Target, a YutD family protein: MIIVNGKVFELVKEYREAFNEQVFREKYTEALDKYDVIVGDISSNILRLKGFTTKDPTSPNYVKNIPDYINESCNYNCPYFILKRVKNNE

Starting nanobody, numbered sequentially: QVQLQESGGGLVQPGGSLRLSCAASGSTFFLYSYGWYRQAPGKQREQVATIPDDDDTKYADSVKGRFTISRDNAKNTVYLQMNSLKPEDTAVYYCNARDLIRRPGGENSWGQGTQVTVSS

Modelled complex:
């Protein structure tokens, strides 16, 4: 669905129309390449991207931490989206 | 909306075992706290077990030591292993998913239920 830096992502959650593909591509950096889940949130009118993983339960970025990240990082009703990698490319 | 489908119910003798499964649809399994609830005829629905994440489980006193809730994040599935079953465990068992992200209209989804009958 969304292809960036040779990786295919699916938009799996979107709240309050948070996802804009052009803005996402502008904010994407190679630091996110190692993650298979990307969370975007709009706080103070700024899109932030944070990478998460489904593959390492001991990681501070393990996907179970996504709800706490969203609940603590933006206000109660902040727009957010979640992308999940569709294919496991090397 | 997450969709939940229970399976594994049936008729079993006292002292027997059953394993219930709850398949969750969608790619967002990790966004929910899951639980098993049951409702016997003429009674209110009661909590049996919850698993907000991989290492955090809670049980009703009546099932502690006999029932085990678990989740398989790779298969988007929640399980309830029921051992040493008693006639009082007879009920319809429901899978539940509650949204961990706090927002207006937060999701609270239920499956259709699976019948467990413990009888001679």
């Amino acid at each position: 669905m969304i292809i960036v830096n040779g990786k295919v992502f699916e938009l799996v959650k979107e709240y309050r129309e948070a996802f804009n593909e052009q803005v996402f591509r502008e904010k994407y950096t190679e630091a996110l390449d190692k993650y298979d889940v990307i969370v975007g949130d709009i706080s103070s009118n700024i899109l932030r991207l944070k990478g998460f993983t489904t593959k390492d339960p001991t990681s501070p970025n393990y996907v179970k931490n996504i709800p706490d990240y969203i609940n603590e990082s933006c206000n109660y009703n902040c727009p957010y989206f979640i992308l999940k990698r569709v294919k496991n490319n090397e | 909306q997450v969709q939940l489908q229970e399976s594994g119910g049936g008729l079993v003798q006292p002292g027997g075992s059953l394993r219930l499964s709850c398949a969750a649809s969608g790619s967002t399994f990790f966004l929910y706290s899951y639980g098993w609830y049951r409702q016997a005829p003429g009674k209110q629905r009661e909590q049996v077990a919850t698993i907000p994440d991989d290492d955090d489980t809670k049980y009703a006193d009546s099932v502690k030591g006999r029932f085990t809730i678990s989740r398989d994040n790779a298969k988007n599935t929640v399980y309830l292993q029921m051992n040493s079953l008693k006639p009082e465990d007879t009920a319809v068992y429901y899978c539940n998913a509650r949204d961990l992200i706090r927002r207006p209209g937060g999701e609270n989804s239920w499956g259709q239920g699976t019948q467990v009958t413990v009888s001679s």

All structures here are predicted, and every binding outcome is computed from them rather than measured.

## Round 1: Ile101Tyr

Problem: The binder's Ile101, in CDR3, rests against target Pro67, Ile70 and Tyr80. What does Ile101Tyr do?

Solution: It scores far below the starting design. Tyrosine keeps target Pro67 and Ile70 and reaches Lys13 and Ile66, but loses Tyr80, and CDR1 contacts shift. The ring is probably too bulky here.

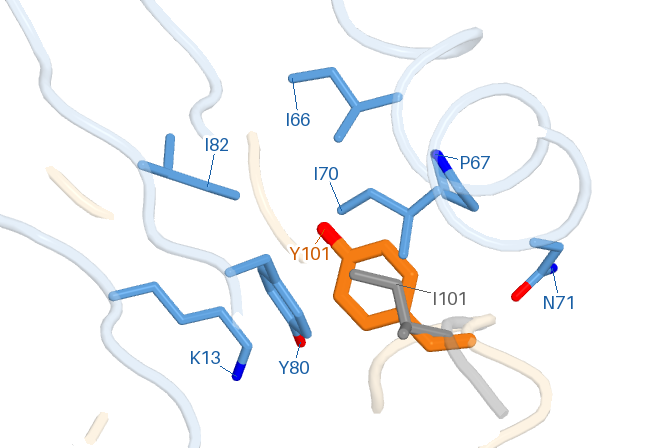
Ile101Tyr near target Pro67, Ile70 and Tyr80, with the old side chain gray, the new one orange and target residues blue. The close-ups each come from a single predicted structure, whose polar contacts are dashed; the text counts only contacts that most of the models share.

## Round 2: Ser27Pro

Problem: Ser27, in the binder's CDR1, touches target Val12. How does Ser27Pro fare?

Solution: It is predicted to be tolerated, without gain, so serine stays. Proline also touches Val12, suggesting the hydroxyl is dispensable.

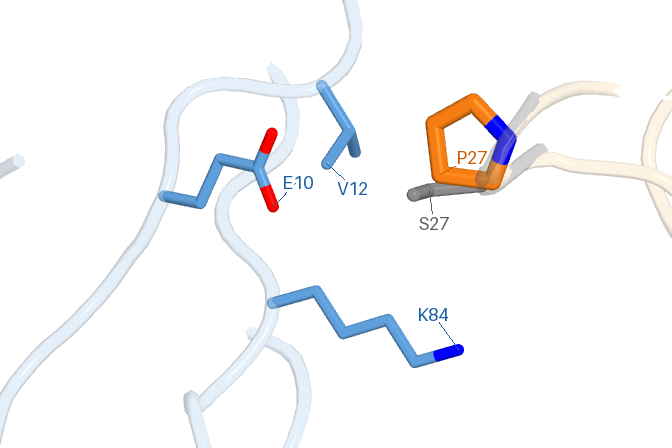
Ser27Pro with target Glu10, Val12 and Lys84.

## Round 3: Leu100Asn

Problem: The binder's CDR3 residue Leu100 lies against target Pro67, and its backbone hydrogen-bonds to target Asn71. What follows from Leu100Asn?

Solution: The prediction is about level, and leucine stays. Asparagine preserves both interactions, while the binder's Arg103 and Pro104 adjust their contacts. A hydrophobic side chain seems optional here.

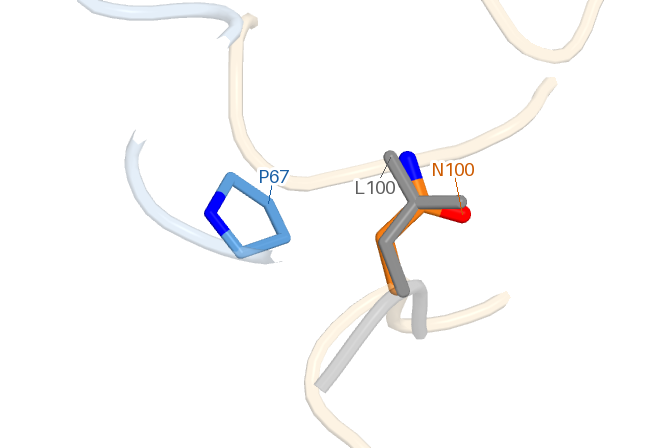
Leu100Asn beside target Pro67.

## Round 4: Asp55Glu

Problem: Asp55, in the binder's CDR2, has no consistent contact with the target. Does Asp55Glu matter?

Solution: It scores about the same and is not kept. Glutamate retains the charge and, despite its extra length, finds no lasting partner either.

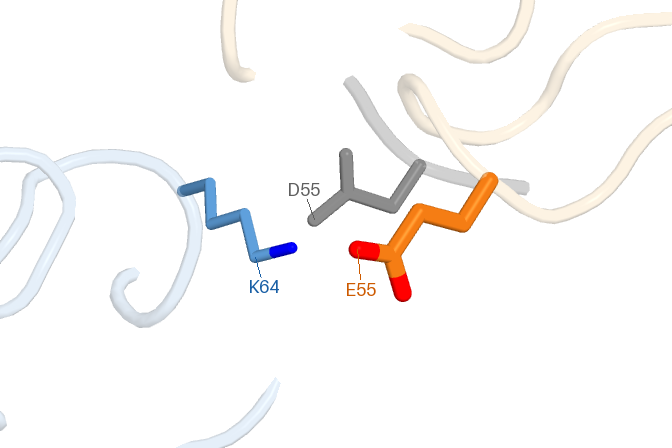
Ash55 is replaced in Asp55Glu, drawn with target Lys64.

## Round 5: Ile101Val

Problem: Ile101Val removes one carbon from the binder side chain that meets target Pro67, Ile70 and Tyr80. What happens?

Solution: It comes out ahead in the prediction and becomes the current lead. Valine keeps the same partners, so contacts alone do not explain the gain. Given the tyrosine result, a compact side chain may settle more easily into this hydrophobic patch.

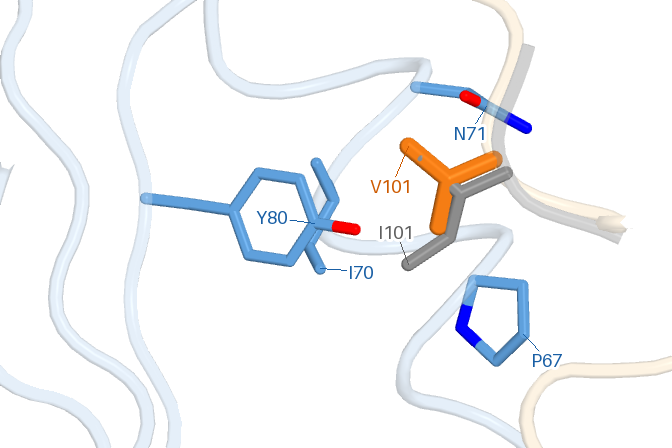
Ile101Val among target Pro67, Ile70, Asn71 and Tyr80.

## Round 6: Pro104Arg

Problem: Pro104, in the binder's CDR3, nestles against target Tyr76 and Asn77. How does Pro104Arg compare?

Solution: It scores below the current lead. A backbone hydrogen bond to Tyr76 replaces the packing. Proline probably offers both a fitting surface and a stiffer loop.

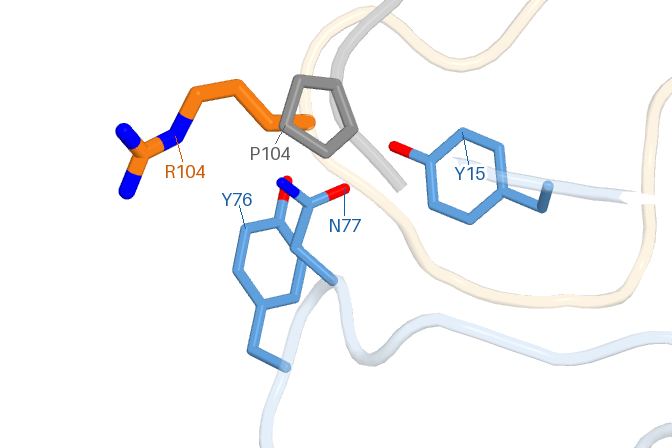
Pro104Arg with target Tyr15, Tyr76 and Asn77.

## Round 7: Leu100Gln

Problem: The binder's Leu100 touches target Pro67 and bonds through its backbone to Asn71. What about Leu100Gln?

Solution: This substitution comes out behind in the prediction. Both interactions survive, and binder Asp99 even gains a salt bridge to target Lys13. The contacts leave the decline unexplained.

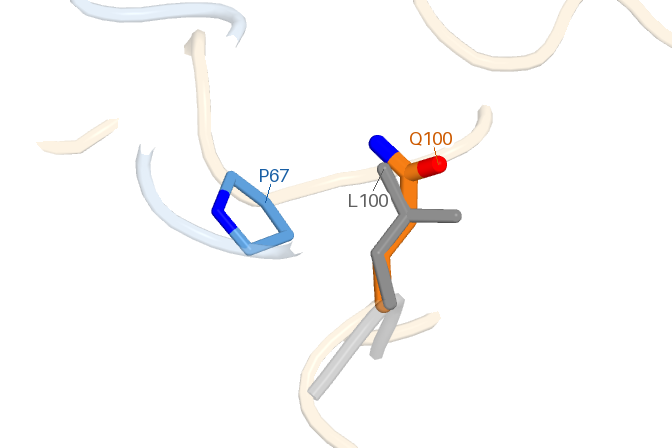
Leu100Gln beside target Pro67.

## Round 8: Phe30Met

Problem: In the current lead, CDR1's Phe30 covers target Val63, Ile66 and Ile82. What is the effect of Phe30Met?

Solution: It is predicted to be damaging. Methionine keeps target Val63 and meets Lys64, but leaves both isoleucines. A flexible chain likely covers this hydrophobic surface less well than a broad ring.

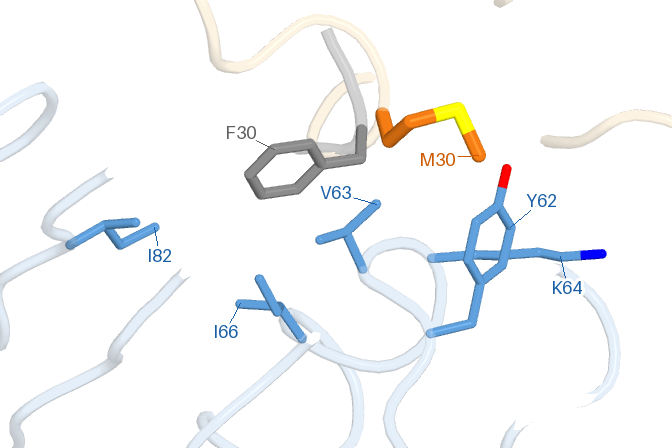
Phe30Met near target Val63, Lys64, Ile66 and Ile82.

## Round 9: Asp99Met

Problem: Asp99, in the binder's CDR3, only grazes target Lys13. Where does Asp99Met land?

Solution: Far below the current lead. Methionine reaches target Tyr80, while CDR1 rearranges, with binder Leu31 losing target Lys13 and Pro67. Removing a negative charge near the lysine may be costly even when direct contact is faint.

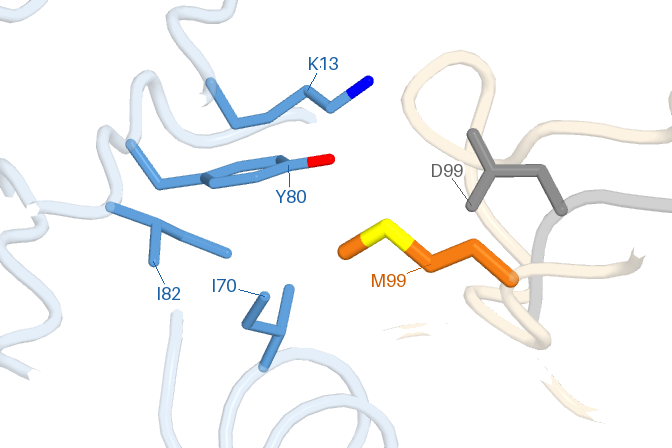
Asp99Met with target Lys13, Ile70, Tyr80 and Ile82.

## Round 10: Arg103Asn

Problem: The binder's Arg103, in CDR3, lies against target Tyr15, close to the similarly charged Lys13. What does Arg103Asn bring?

Solution: It comes out far behind in the prediction. Asparagine still touches Tyr15 and hydrogen-bonds to the target's Asn77 backbone, but binder Glu107 loses its salt bridge to Lys13. Arginine's long reach along the aromatic ring may outweigh the repulsion.

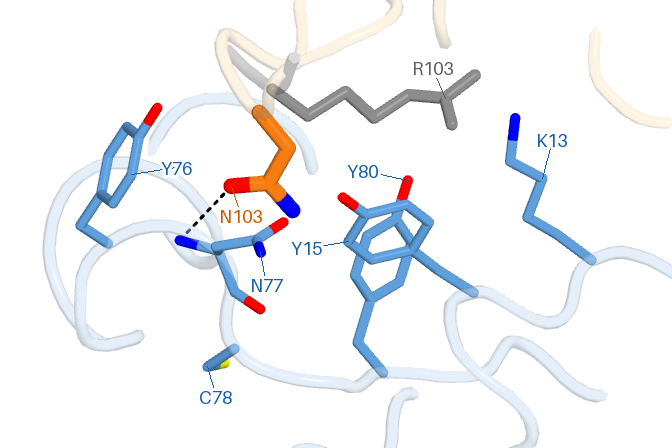
Arg103Asn near target Lys13, Tyr15 and Asn77.

## Round 11: Leu100Glu

Problem: Leu100Glu puts a charge where the binder meets target Pro67 and Asn71. How is it received?

Solution: It is predicted to be severely damaging. Glutamate still touches Pro67, but the backbone bond to Asn71 disappears, and binder Leu31 leaves Pro67. The cost of shielding a charge from water may contribute.

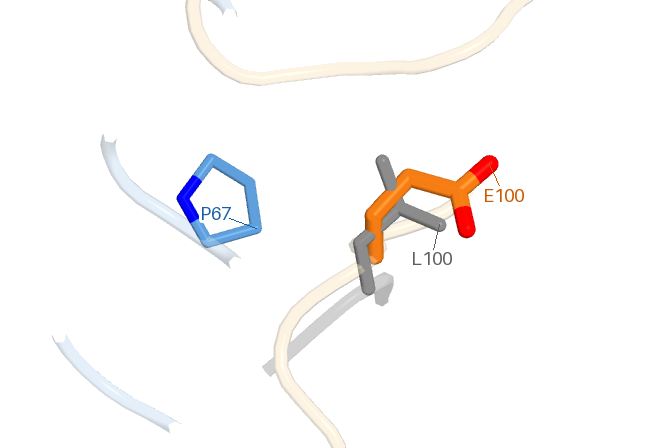
Leu100Glu beside target Pro67.

## Round 12: Arg102Gly

Problem: The binder's CDR3 residue Arg102 leans on target Asn71 and hydrogen-bonds to it through the backbone. What comes of Arg102Gly?

Solution: It scores far below the current lead. The variant cannot be placed reliably on the target, so its contacts are unknown. Glycine may leave the loop too flexible.

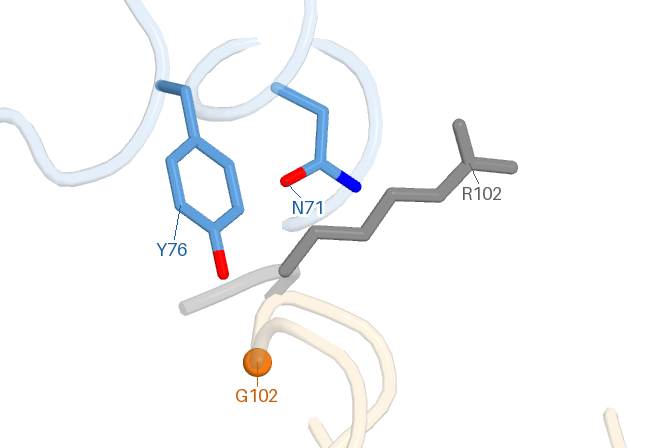
Arg102Gly, overlaid on the earlier design's pose, with target Asn71 and Tyr76.

## Round 13: Leu100His

Problem: Leu100His brings a ring to the binder position touching target Pro67 and Asn71. What is the result?

Solution: The variant falls far behind in the prediction. Histidine keeps both interactions, but binder Leu31 loses Pro67 and binder Arg103 shifts. Asparagine, tolerated before Ile101Val, is closer to leucine in shape than glutamine, glutamate or histidine, so shape may matter more than polarity.

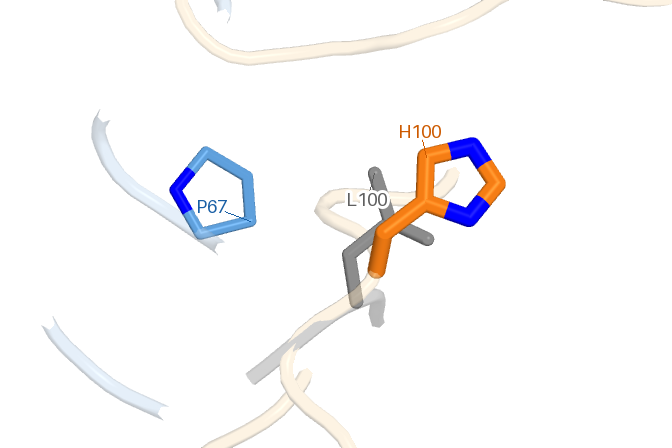
Leu100His beside target Pro67.

## Round 14: Asp99Glu

Problem: Asp99Glu lengthens the acidic binder residue that just brushes target Lys13. How does it score?

Solution: Above the current lead, which it replaces. Glutamate forms a salt bridge with Lys13, while binder Glu107 gives up its own. Extra reach may help, but bridges from Asp99 also appear in the losing rounds 7, 8, 11 and 13, so a bridge alone is not enough.

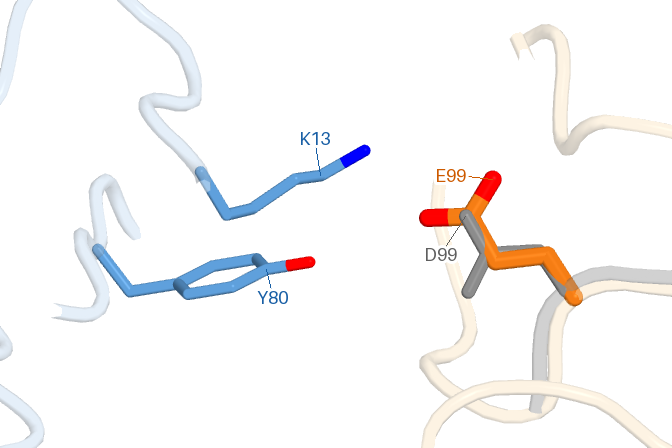
Asp99Glu with target Lys13 and Tyr80.

## Round 15: Thr28Pro

Problem: Thr28, in the binder's CDR1, contacts target Val12. What does Thr28Pro change?

Solution: It is predicted to be advantageous and is carried forward. Proline touches target Val12 and Lys13, and binder Phe30 gains target Ile82. Proline may hold CDR1 in a useful shape, offsetting the loss of the Glu99 salt bridge and of some packing by binder Ser27 and Leu31.

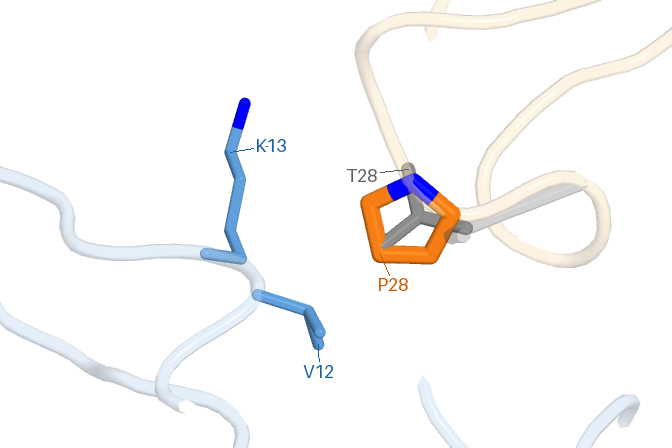
Thr28Pro against target Val12 and Lys13.

## Round 16: Arg102Asn

Problem: The binder's Arg102 meets target Asn71 through both packing and a backbone hydrogen bond. How does Arg102Asn do?

Solution: It scores level with the current lead, and arginine stays. Asparagine keeps the bond and leans on target Tyr76 instead. Together with the glycine result, this suggests that backbone shape matters more than charge.

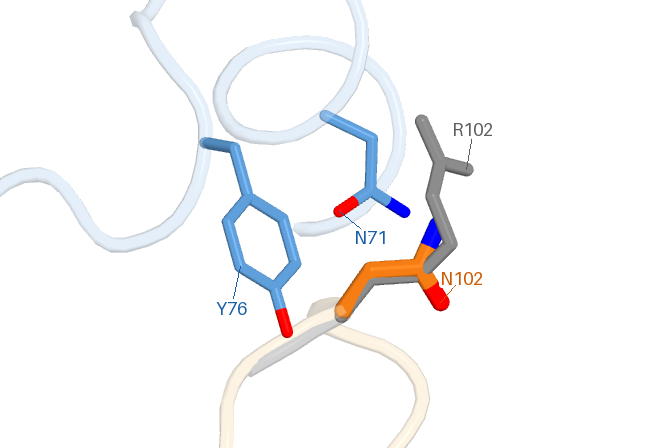
Arg102Asn with target Asn71 and Tyr76.

## Round 17: Phe30Ser

Problem: Phe30Ser puts a small polar residue where the binder spans target Val63, Ile66 and Ile82. What happens?

Solution: It is predicted to be highly damaging. Serine touches only target Lys64. Binder Leu31 picks up target Ile66 and Pro67, but apparently cannot replace the ring's hydrophobic coverage.

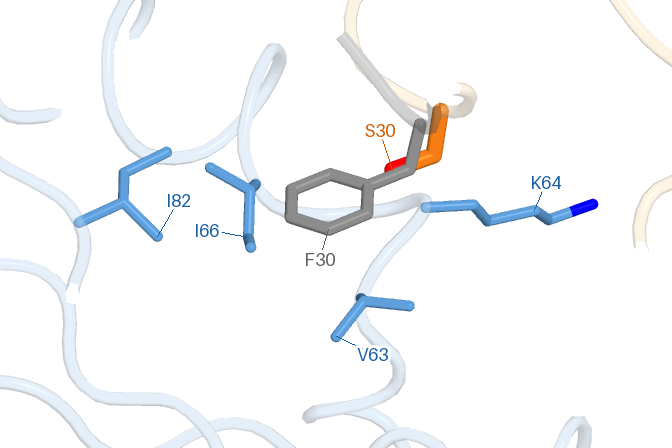
Phe30Ser with target Val63, Lys64, Ile66 and Ile82.

## What the target wants

The best design carries Thr28Pro/Asp99Glu/Ile101Val and scores far above the start, with a confidently predicted interface.

Final sequence: QVQLQESGGGLVQPGGSLRLSCAASGSPFFLYSYGWYRQAPGKQREQVATIPDDDDTKYADSVKGRFTISRDNAKNTVYLQMNSLKPEDTAVYYCNARELVRRPGGENSWGQGTQVTVSS

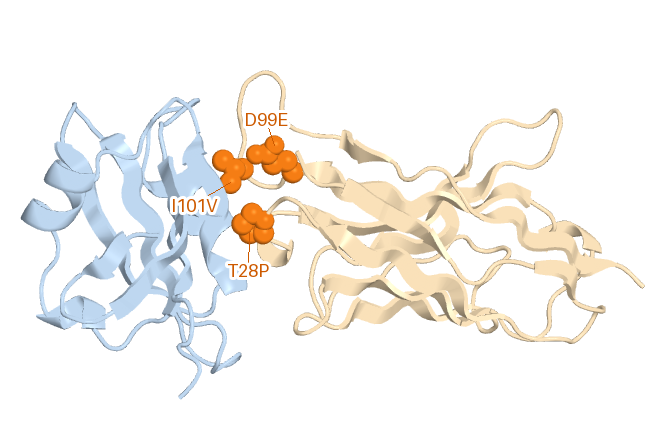
The final complex, with the target pale blue, the binder pale orange and the substituted side chains as orange spheres.

In the binder's CDR1, the predictions favor proline at 28 against target Val12 and Lys13, and phenylalanine at 30 over target Val63, Ile66 and Ile82. Binder Leu31 and the framework's Asn73, neither varied, also contribute contacts, the latter a hydrogen bond to target Tyr62.

In CDR3, they favor a small branched hydrophobe at 101 against target Pro67, Ile70 and Tyr80. Positions 100 and 102 offer backbone hydrogen bonds to target Asn71, and each tolerates asparagine. Arginine suits 103 beside target Tyr15, and proline suits 104 beside target Tyr76 and Asn77. Glutamate is preferred at 99, although in the final model binder Glu107 makes the salt bridge to target Lys13.

The predictions argue against giving up the ring at 30 or the acid at 99, placing glutamine, glutamate or histidine at 100, adding a bulky ring at 101, using glycine at 102, shortening 103 to asparagine, or putting arginine at 104.